Mutating a nanobody against a Hymenobacter DUF2019 domain-containing protein

Target, the DUF2019 domain-containing protein from Hymenobacter: MTSIALLVHQYHAAASQHRQATERGDASTANQKHAQLMRAYRTLKRQGEAAVAQLVPLLDNHDPAVASWAATHLLPSHEQQARAALQRISQLSGVVALGATMVLQEWVNGRLRID

Starting nanobody, numbered sequentially along the chain: QVQLQESGGGLVQAGGSLRLSCAASGRTDENSAQGWFRQAPGKEREFVAAVNLTTGRIYNADSVKGRFTISRDNAKNTVSLQMNSLKPEDTAVYYCAALKYEIFGGVIKWYWGQGTQVTVSS

This is the structural model for those sequences.
Amino acid sequence: MTSIALLVHQYHAAASQHRQATERGDASTANQKHAQLMRAYRTLKRQGEAAVAQLVPLLDNHDPAVASWAATHLLPSHEQQARAALQRISQLSGVVALGATMVLQEWVNGRLRID
Amino acid sequence: QVQLQESGGGLVQAGGSLRLSCAASGRTDENSAQGWFRQAPGKEREFVAAVNLTTGRIYNADSVKGRFTISRDNAKNTVSLQMNSLKPEDTAVYYCAALKYEIFGGVIKWYWGQGTQVTVSS
Repeated sequence: MTSIALLVHQYHAAASQHRQATERGDASTANQKHAQLMRAYRTLKRQGEAAVAQLVPLLDNHDPAVASWAATHLLPSHEQQARAALQRISQLSGVVALGATMVLQEWVNGRLRID
Repeated sequence: QVQLQESGGGLVQAGGSLRLSCAASGRTDENSAQGWFRQAPGKEREFVAAVNLTTGRIYNADSVKGRFTISRDNAKNTVSLQMNSLKPEDTAVYYCAALKYEIFGGVIKWYWGQGTQVTVSS
């Protein structure tokens, strides 16, 4: 039985490593870490809404990439909190702010699909 | 298949300015941003600046904020980087980059130019 705590840890680590690869332009590594992140998210989702809700504390993570990923995955179930986190992150500088802006843009326009 | 071509690199003295340009050809309608990375000798490639092609919002790395200005020329399908108050630590190969943000889970795909050398002497 994979614990929710282990899944959240794996999610956190993959999100952080995805940011690092993205900031250096390493698409291969970034895609590998994205796949690890999505595996953790989908496993939480299969365990139910209570498991996905364990990502809510990550909205306040000091690493804005971790917060931005958590906000993205929480948009369908925790929209107000997720949008607020993405708004804060979008005001920062760098690639993470660009990413948060694009997620909000796609969500507002109804084009973002989270699966 | 986006193709990116940089121009405008060269040698400049500290305190000076350079303007880099990047022309995109074969671009898709789905490019989400265009910008610049750089790689100094012995260092990892790092983000410099980008513009969101839909909203026009500009993003800068902290190390260049206030000194570099990215801008877009819609008529020529180019993005330019005005680099002012150049320092020796700005010496690097500058790569134009185009960013495609895939909506399924946020996959980012980078397209790279060949690079243009910028050398800042003291």

All structures and binding outcomes described here come from computed predictions, not from measurements.

1. With Tyr59Gly and Phe104Thr, predicted binding holds steady. In CDR2, Tyr59 packs against target Ala97 and Leu98 and hydrogen-bonds to Thr101, whereas glycine only grazes the surface. In CDR3, threonine gives up most of Phe104's contact with target Arg113. A new salt bridge from binder Glu30 to target Arg111 may compensate. The parent sequence, meaning the best design so far, remains the starting nanobody.

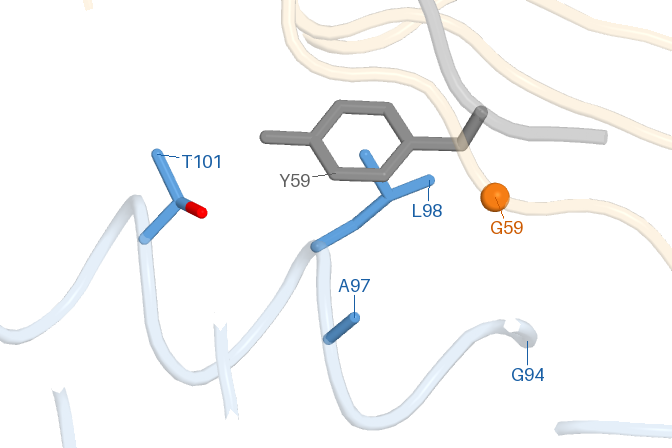
Tyr59Gly near target Gly94, Ala97, Leu98 and Thr101, with the old side chain gray, the new one orange and target residues blue. The close-ups each come from a single predicted structure, whose polar contacts are dashed; the text counts only contacts that most of the models share.

2. Relative to the parent sequence, Arg57Val does not appreciably alter the predicted association. Arg57 in CDR2 hydrogen-bonds to the backbone of target Ser90, while the short, nonpolar valine makes no lasting contact. The bond seems to contribute little, as is common where water competes for polar groups. The parent is unchanged.

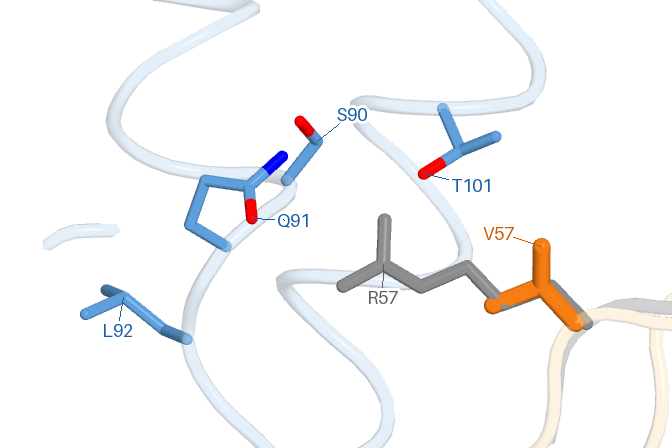
Arg57Val near target Ser90, Gln91, Leu92 and Thr101.

3. Introduced together, Asn52Leu and Tyr59Thr produce no net change in predicted binding. Leucine trades Asn52's hydrogen bond to target Gln105 for packing against Thr101 and Met102, and binder Thr54 bonds to Gln105 instead. Thr59 still touches target Leu98 and hydrogen-bonds to the Gly94 backbone. These CDR2 gains may balance the loss of several CDR3 contacts. Neither mutation is kept.

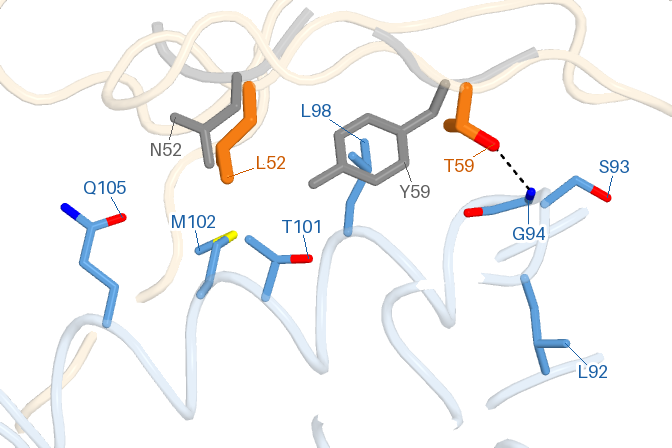
Tyr59Thr and Asn52Leu near target Gly94, Leu98, Thr101, Met102 and Gln105.

4. With Tyr101Phe and Trp110Phe, both in CDR3, the modelled association seems to improve. Without the hydroxyl, ring 101 keeps its contacts with target Met102 and Val103 and also reaches Glu106 and Leu112. Phe110 rests against target Thr22, which tryptophan only brushed. Either ring may fit better, and this variant cannot separate their effects. Both mutations enter the parent sequence.

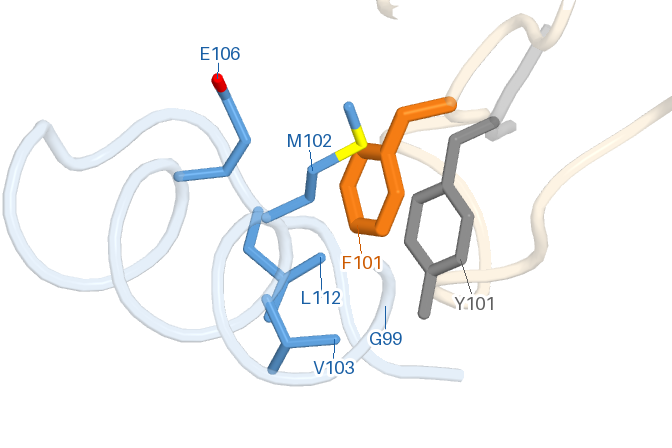
Tyr101Phe near target Met102, Val103, Glu106 and Leu112.

5. With Lys109Asp, predicted binding weakens sharply, and the complex can no longer be modelled with confidence. Lys109 in CDR3 makes only slight contact with target Asn31, too little to explain the loss. Reversing the charge may disturb the loop or its electrostatic match with the target. Lysine stays.

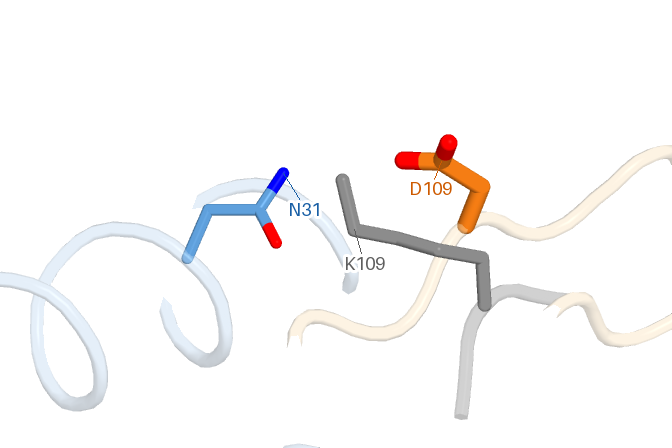
Lys109Asp near target Asn31.

6. Relative to the parent sequence, Ile108Phe and Phe110Leu weaken the predicted association. Phe108 packs against target Gly99 and Met102, where isoleucine only skimmed the helix, but Leu110 loses the firm contact with target Thr22. The new ring may crowd the interface, or leucine may replace a flat ring poorly. Both mutations are dropped.

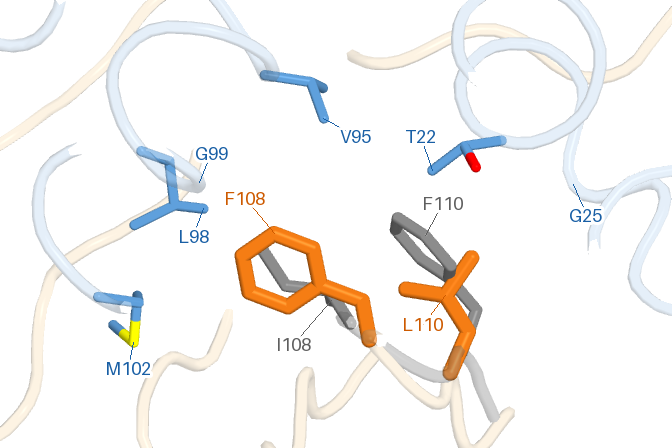
Ile108Phe and Phe110Leu near target Thr22, Gly25, Leu98, Gly99 and Met102.

7. Introduced into the parent sequence, Leu99Tyr produces a loss in predicted binding. Tyrosine turns a marginal contact with target Leu98 into full packing, so the contacts do not account for the result. A larger, more polar residue may sit poorly at the base of CDR3. Leucine is retained.

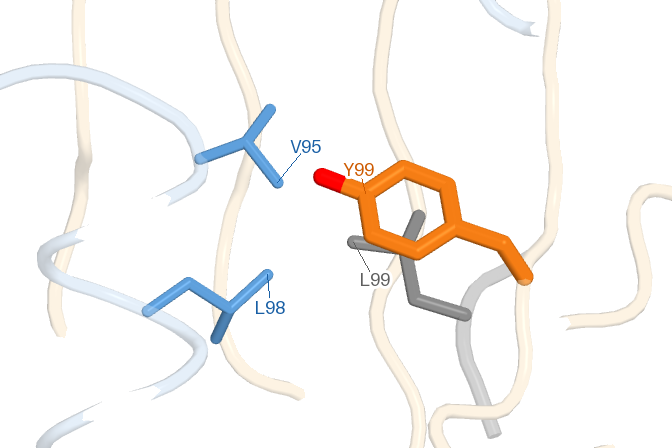
Leu99Tyr near target Val95 and Leu98.

8. With Ser32Met and Ala50Tyr, the modelled association seems to deteriorate. Tyr50 in CDR2 packs against target Leu98, which alanine scarcely reached, while Met32 in CDR1 loses most of serine's contact with target Met102. Neighboring CDR1 residues gain polar contacts, but binder Asp62 loses its hydrogen bond to target Ser93. The added bulk at either position may unsettle the fit, and neither mutation is kept.

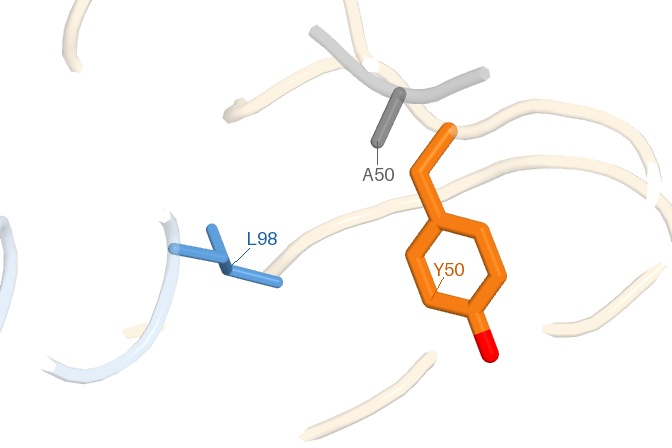
Ala50Tyr near target Leu98.

9. With Asn52Arg, predicted binding weakens. In the current parent, Asn52 lies lightly against target Leu98, Thr101, Met102 and Gln105. Arginine packs against Met102 but forms no salt bridge, and binder Ser32 and Ile103 lose contact with target Met102 and Glu106, respectively. Since leucine was tolerated in variant 3, arginine's length or charge is the likelier problem. Asparagine stays.

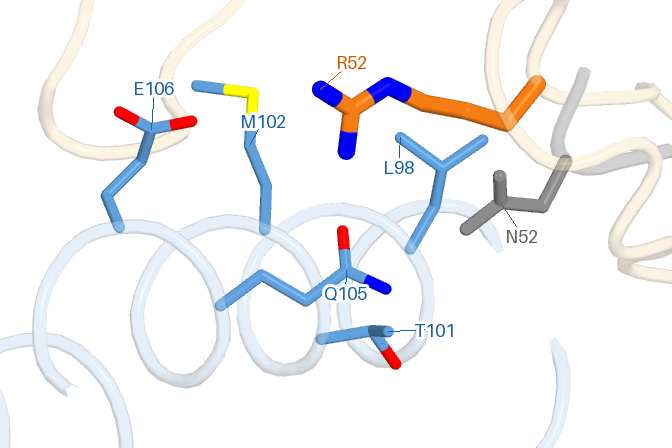
Asn52Arg near target Leu98, Thr101, Met102, Gln105 and Glu106.

10. Relative to the parent sequence, Phe110Glu weakens the predicted association. Glutamate leaves target Thr22, forms a salt bridge with Arg19 and touches Val95. The nanobody shifts, and binder Ser32, Ala33 and Arg57 all lose contacts. One ion pair apparently cannot make up for the missing ring and the altered pose. The mutation is discarded.

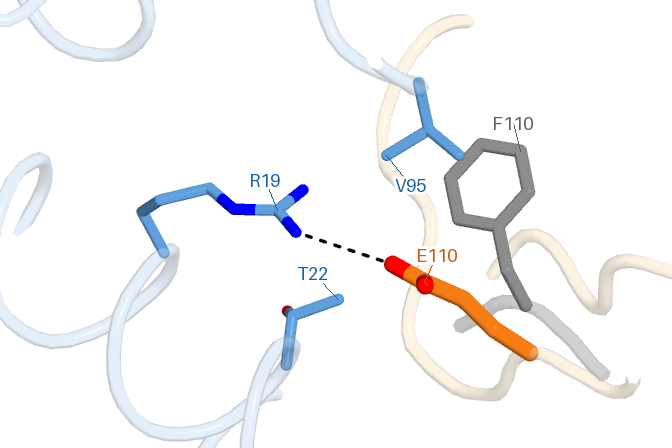
Phe110Glu near target Arg19, Thr22 and Val95, with the old binder superimposed on the new pose.

11. Introduced into the parent sequence, the reversion Phe110Trp produces a loss in predicted binding. The larger ring lies against target Gly25 and Ala27 instead of Thr22, and binder Ser32 loses contact with target Met102. This isolates one mutation from variant 4: with Phe101 present, phenylalanine is favored over tryptophan at 110, perhaps for its size. Phe110 stays.

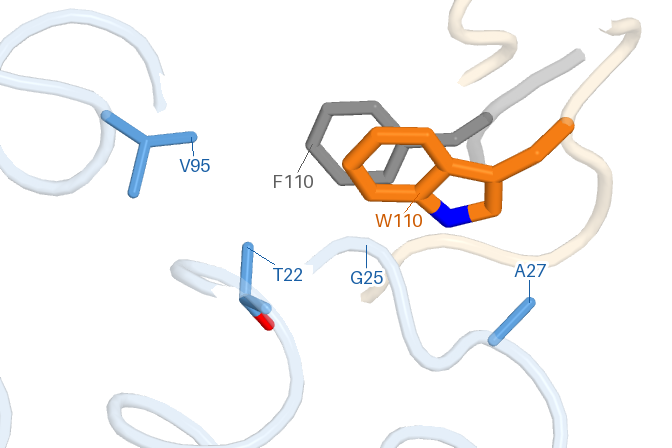
Phe110Trp near target Thr22, Gly25, Ala27 and Val95.

12. With Val107Gln, the modelled association seems to improve. Valine in CDR3 only grazes target His18, His34 and Trp69. The longer glutamine packs against His34 and Trp69 and hydrogen-bonds to His18, suggesting that this site rewards reach and a polar tip. Binder Asn52 and Leu99 also settle against target Leu98, although Tyr59 loses its bond to target Thr101. Gln107 joins the parent sequence.

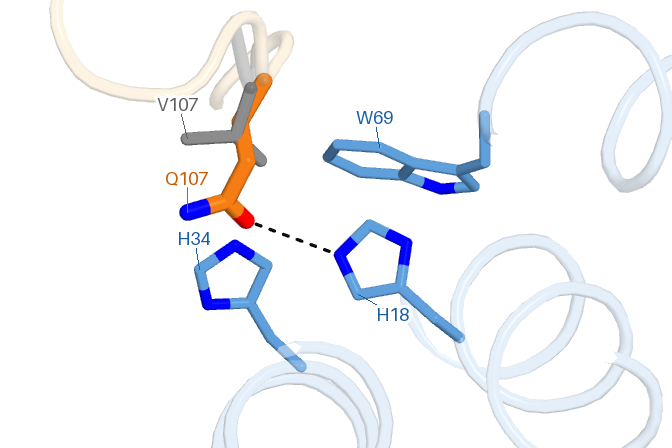
Val107Gln near target His18, His34 and Trp69.

13. With Phe101Trp and Phe104Ser, predicted binding improves. Trp101 keeps target Met102 but exchanges Val103, Glu106 and Leu112 for His18 and Gly99, spanning two helices. Ser104 still touches target Arg113, and adds hydrogen bonds to the backbone of Arg111 and Arg113, a loop that plausibly suits a small polar partner. The pose shifts, bringing framework Phe37 and Arg45 into new interactions around target Arg24. The credit cannot be divided, and both mutations are carried forward.

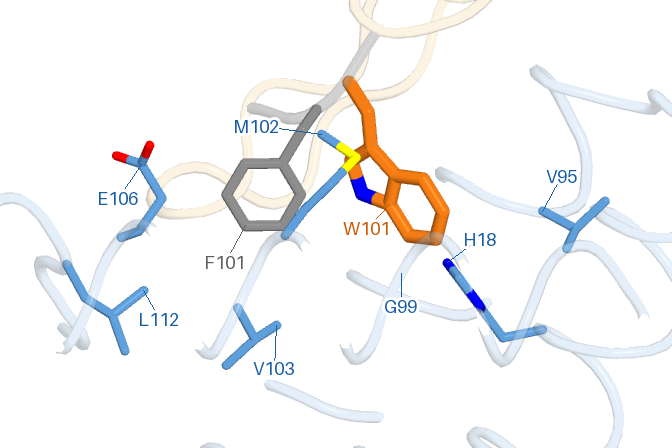
Phe101Trp near target His18, Gly99, Met102, Val103, Glu106 and Leu112.

14. Relative to the parent sequence, Gly106Ala greatly weakens the predicted association. Glycine in CDR3 lightly touches target Asn31 and His34, and alanine brushes only His34. The larger changes lie elsewhere: binder Trp101 loses target His18, Ile103 loses Met102, and Asn52 loses Leu98. The loop probably needs a backbone shape or close approach that glycine allows. Glycine is retained.

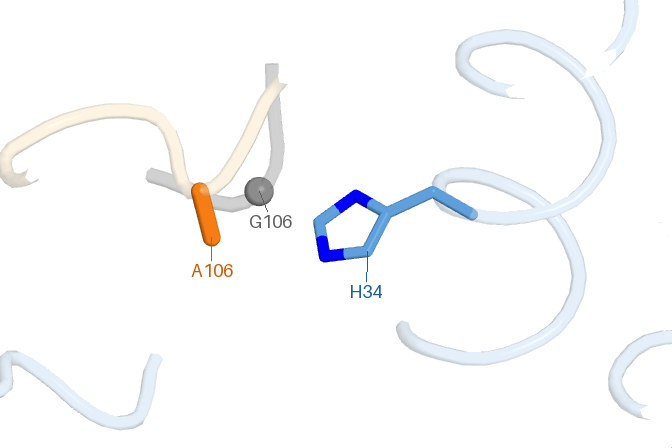
Gly106Ala near target His34.

15. Introduced into the parent sequence, Ser32Asp produces no net change in predicted binding. Both residues pack against target Met102, and the carboxylate gains no polar partner on the target. This CDR1 position appears to accept a small side chain with or without a negative charge. The parent keeps serine.

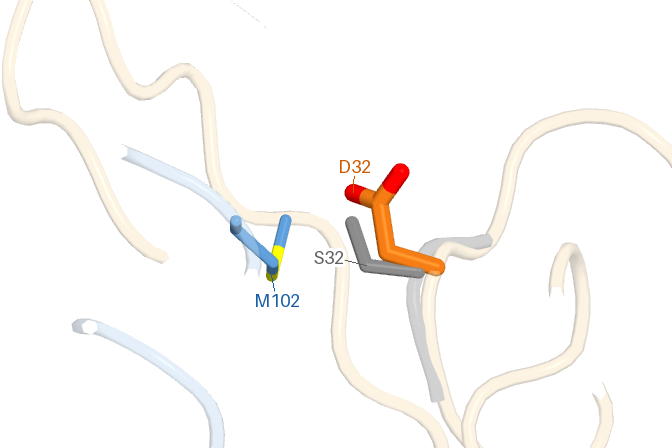
Ser32Asp near target Met102.

16. With Trp101Phe and Ile108Phe, the modelled association seems to deteriorate. Phe101 returns to target Val103, Glu106 and Leu112, giving up His18 and Gly99. Phe108 covers target Val95, Leu98, Gly99 and Met102, but residue 108 loses its backbone hydrogen bond to target Asn31. Binder Arg45 also loses its bonds to the backbone of target Arg24 and Gly25. The extra packing may come at the expense of the pose, though neither mutation is isolated. Both are dropped.

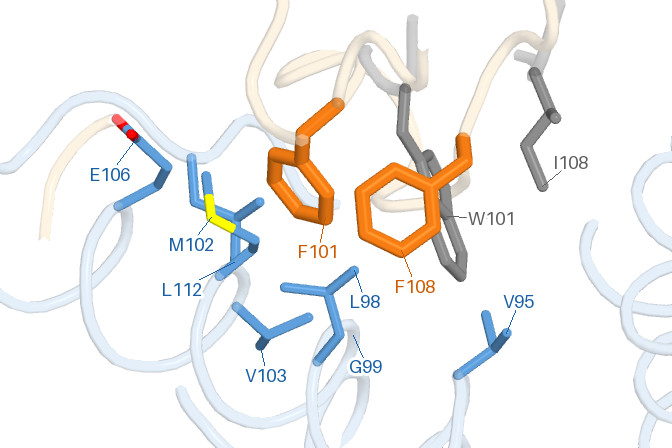
Trp101Phe and Ile108Phe near target Val95, Leu98, Gly99, Met102, Val103, Glu106 and Leu112.

The best design overall is variant 13, which carries Tyr101Trp, Phe104Ser, Val107Gln and Trp110Phe and is predicted to bind far better than the starting nanobody.

Final sequence: QVQLQESGGGLVQAGGSLRLSCAASGRTDENSAQGWFRQAPGKEREFVAAVNLTTGRIYNADSVKGRFTISRDNAKNTVSLQMNSLKPEDTAVYYCAALKWEISGGQIKFYWGQGTQVTVSS

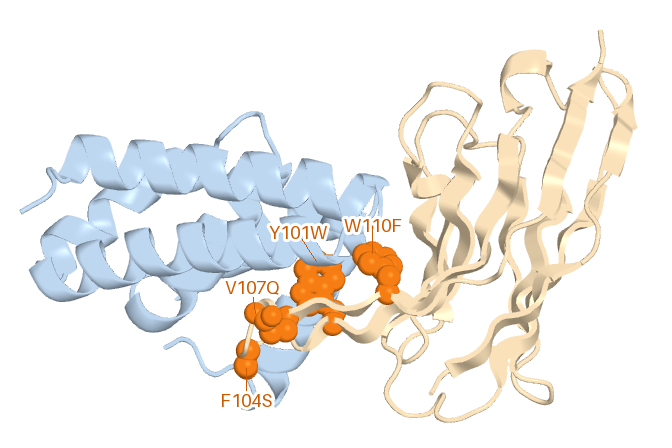
The final complex, with the target pale blue, the binder pale orange and side chains that differ from the start shown as orange spheres.

The predictions favor a binder that covers the target helix bearing Leu98 and Met102 and holds the loops on either side. Binder Ser32, Ala33, Asn52, Tyr59, Trp101 and Ile103 pack along that helix. Framework Phe37, Arg45, Phe47 and Trp112 meet target Glu23 to Gly25, while Asn60 and Asp62 hydrogen-bond to target Gly94 and Ser93. Binder positions 32, 57 and 59 tolerate some substitution.

In CDR3, the predictions favor tryptophan at 101 paired with serine at 104, which supply a broad ring and hydrogen bonds to the target backbone. They also favor glycine at 106, lysine over aspartate at 109, phenylalanine at 110 and glutamine at 107, although the glutamine's contacts are no longer prominent in the final pose.

They disfavor arginine at 52, tyrosine at 99, and glutamate or tryptophan at 110. Aromatic rings at 50 and 108 are also suspect, though tested only alongside other mutations. Every variant that adds a ring at 50, 99 or 108 gains local packing against the central helix yet is predicted to bind less well.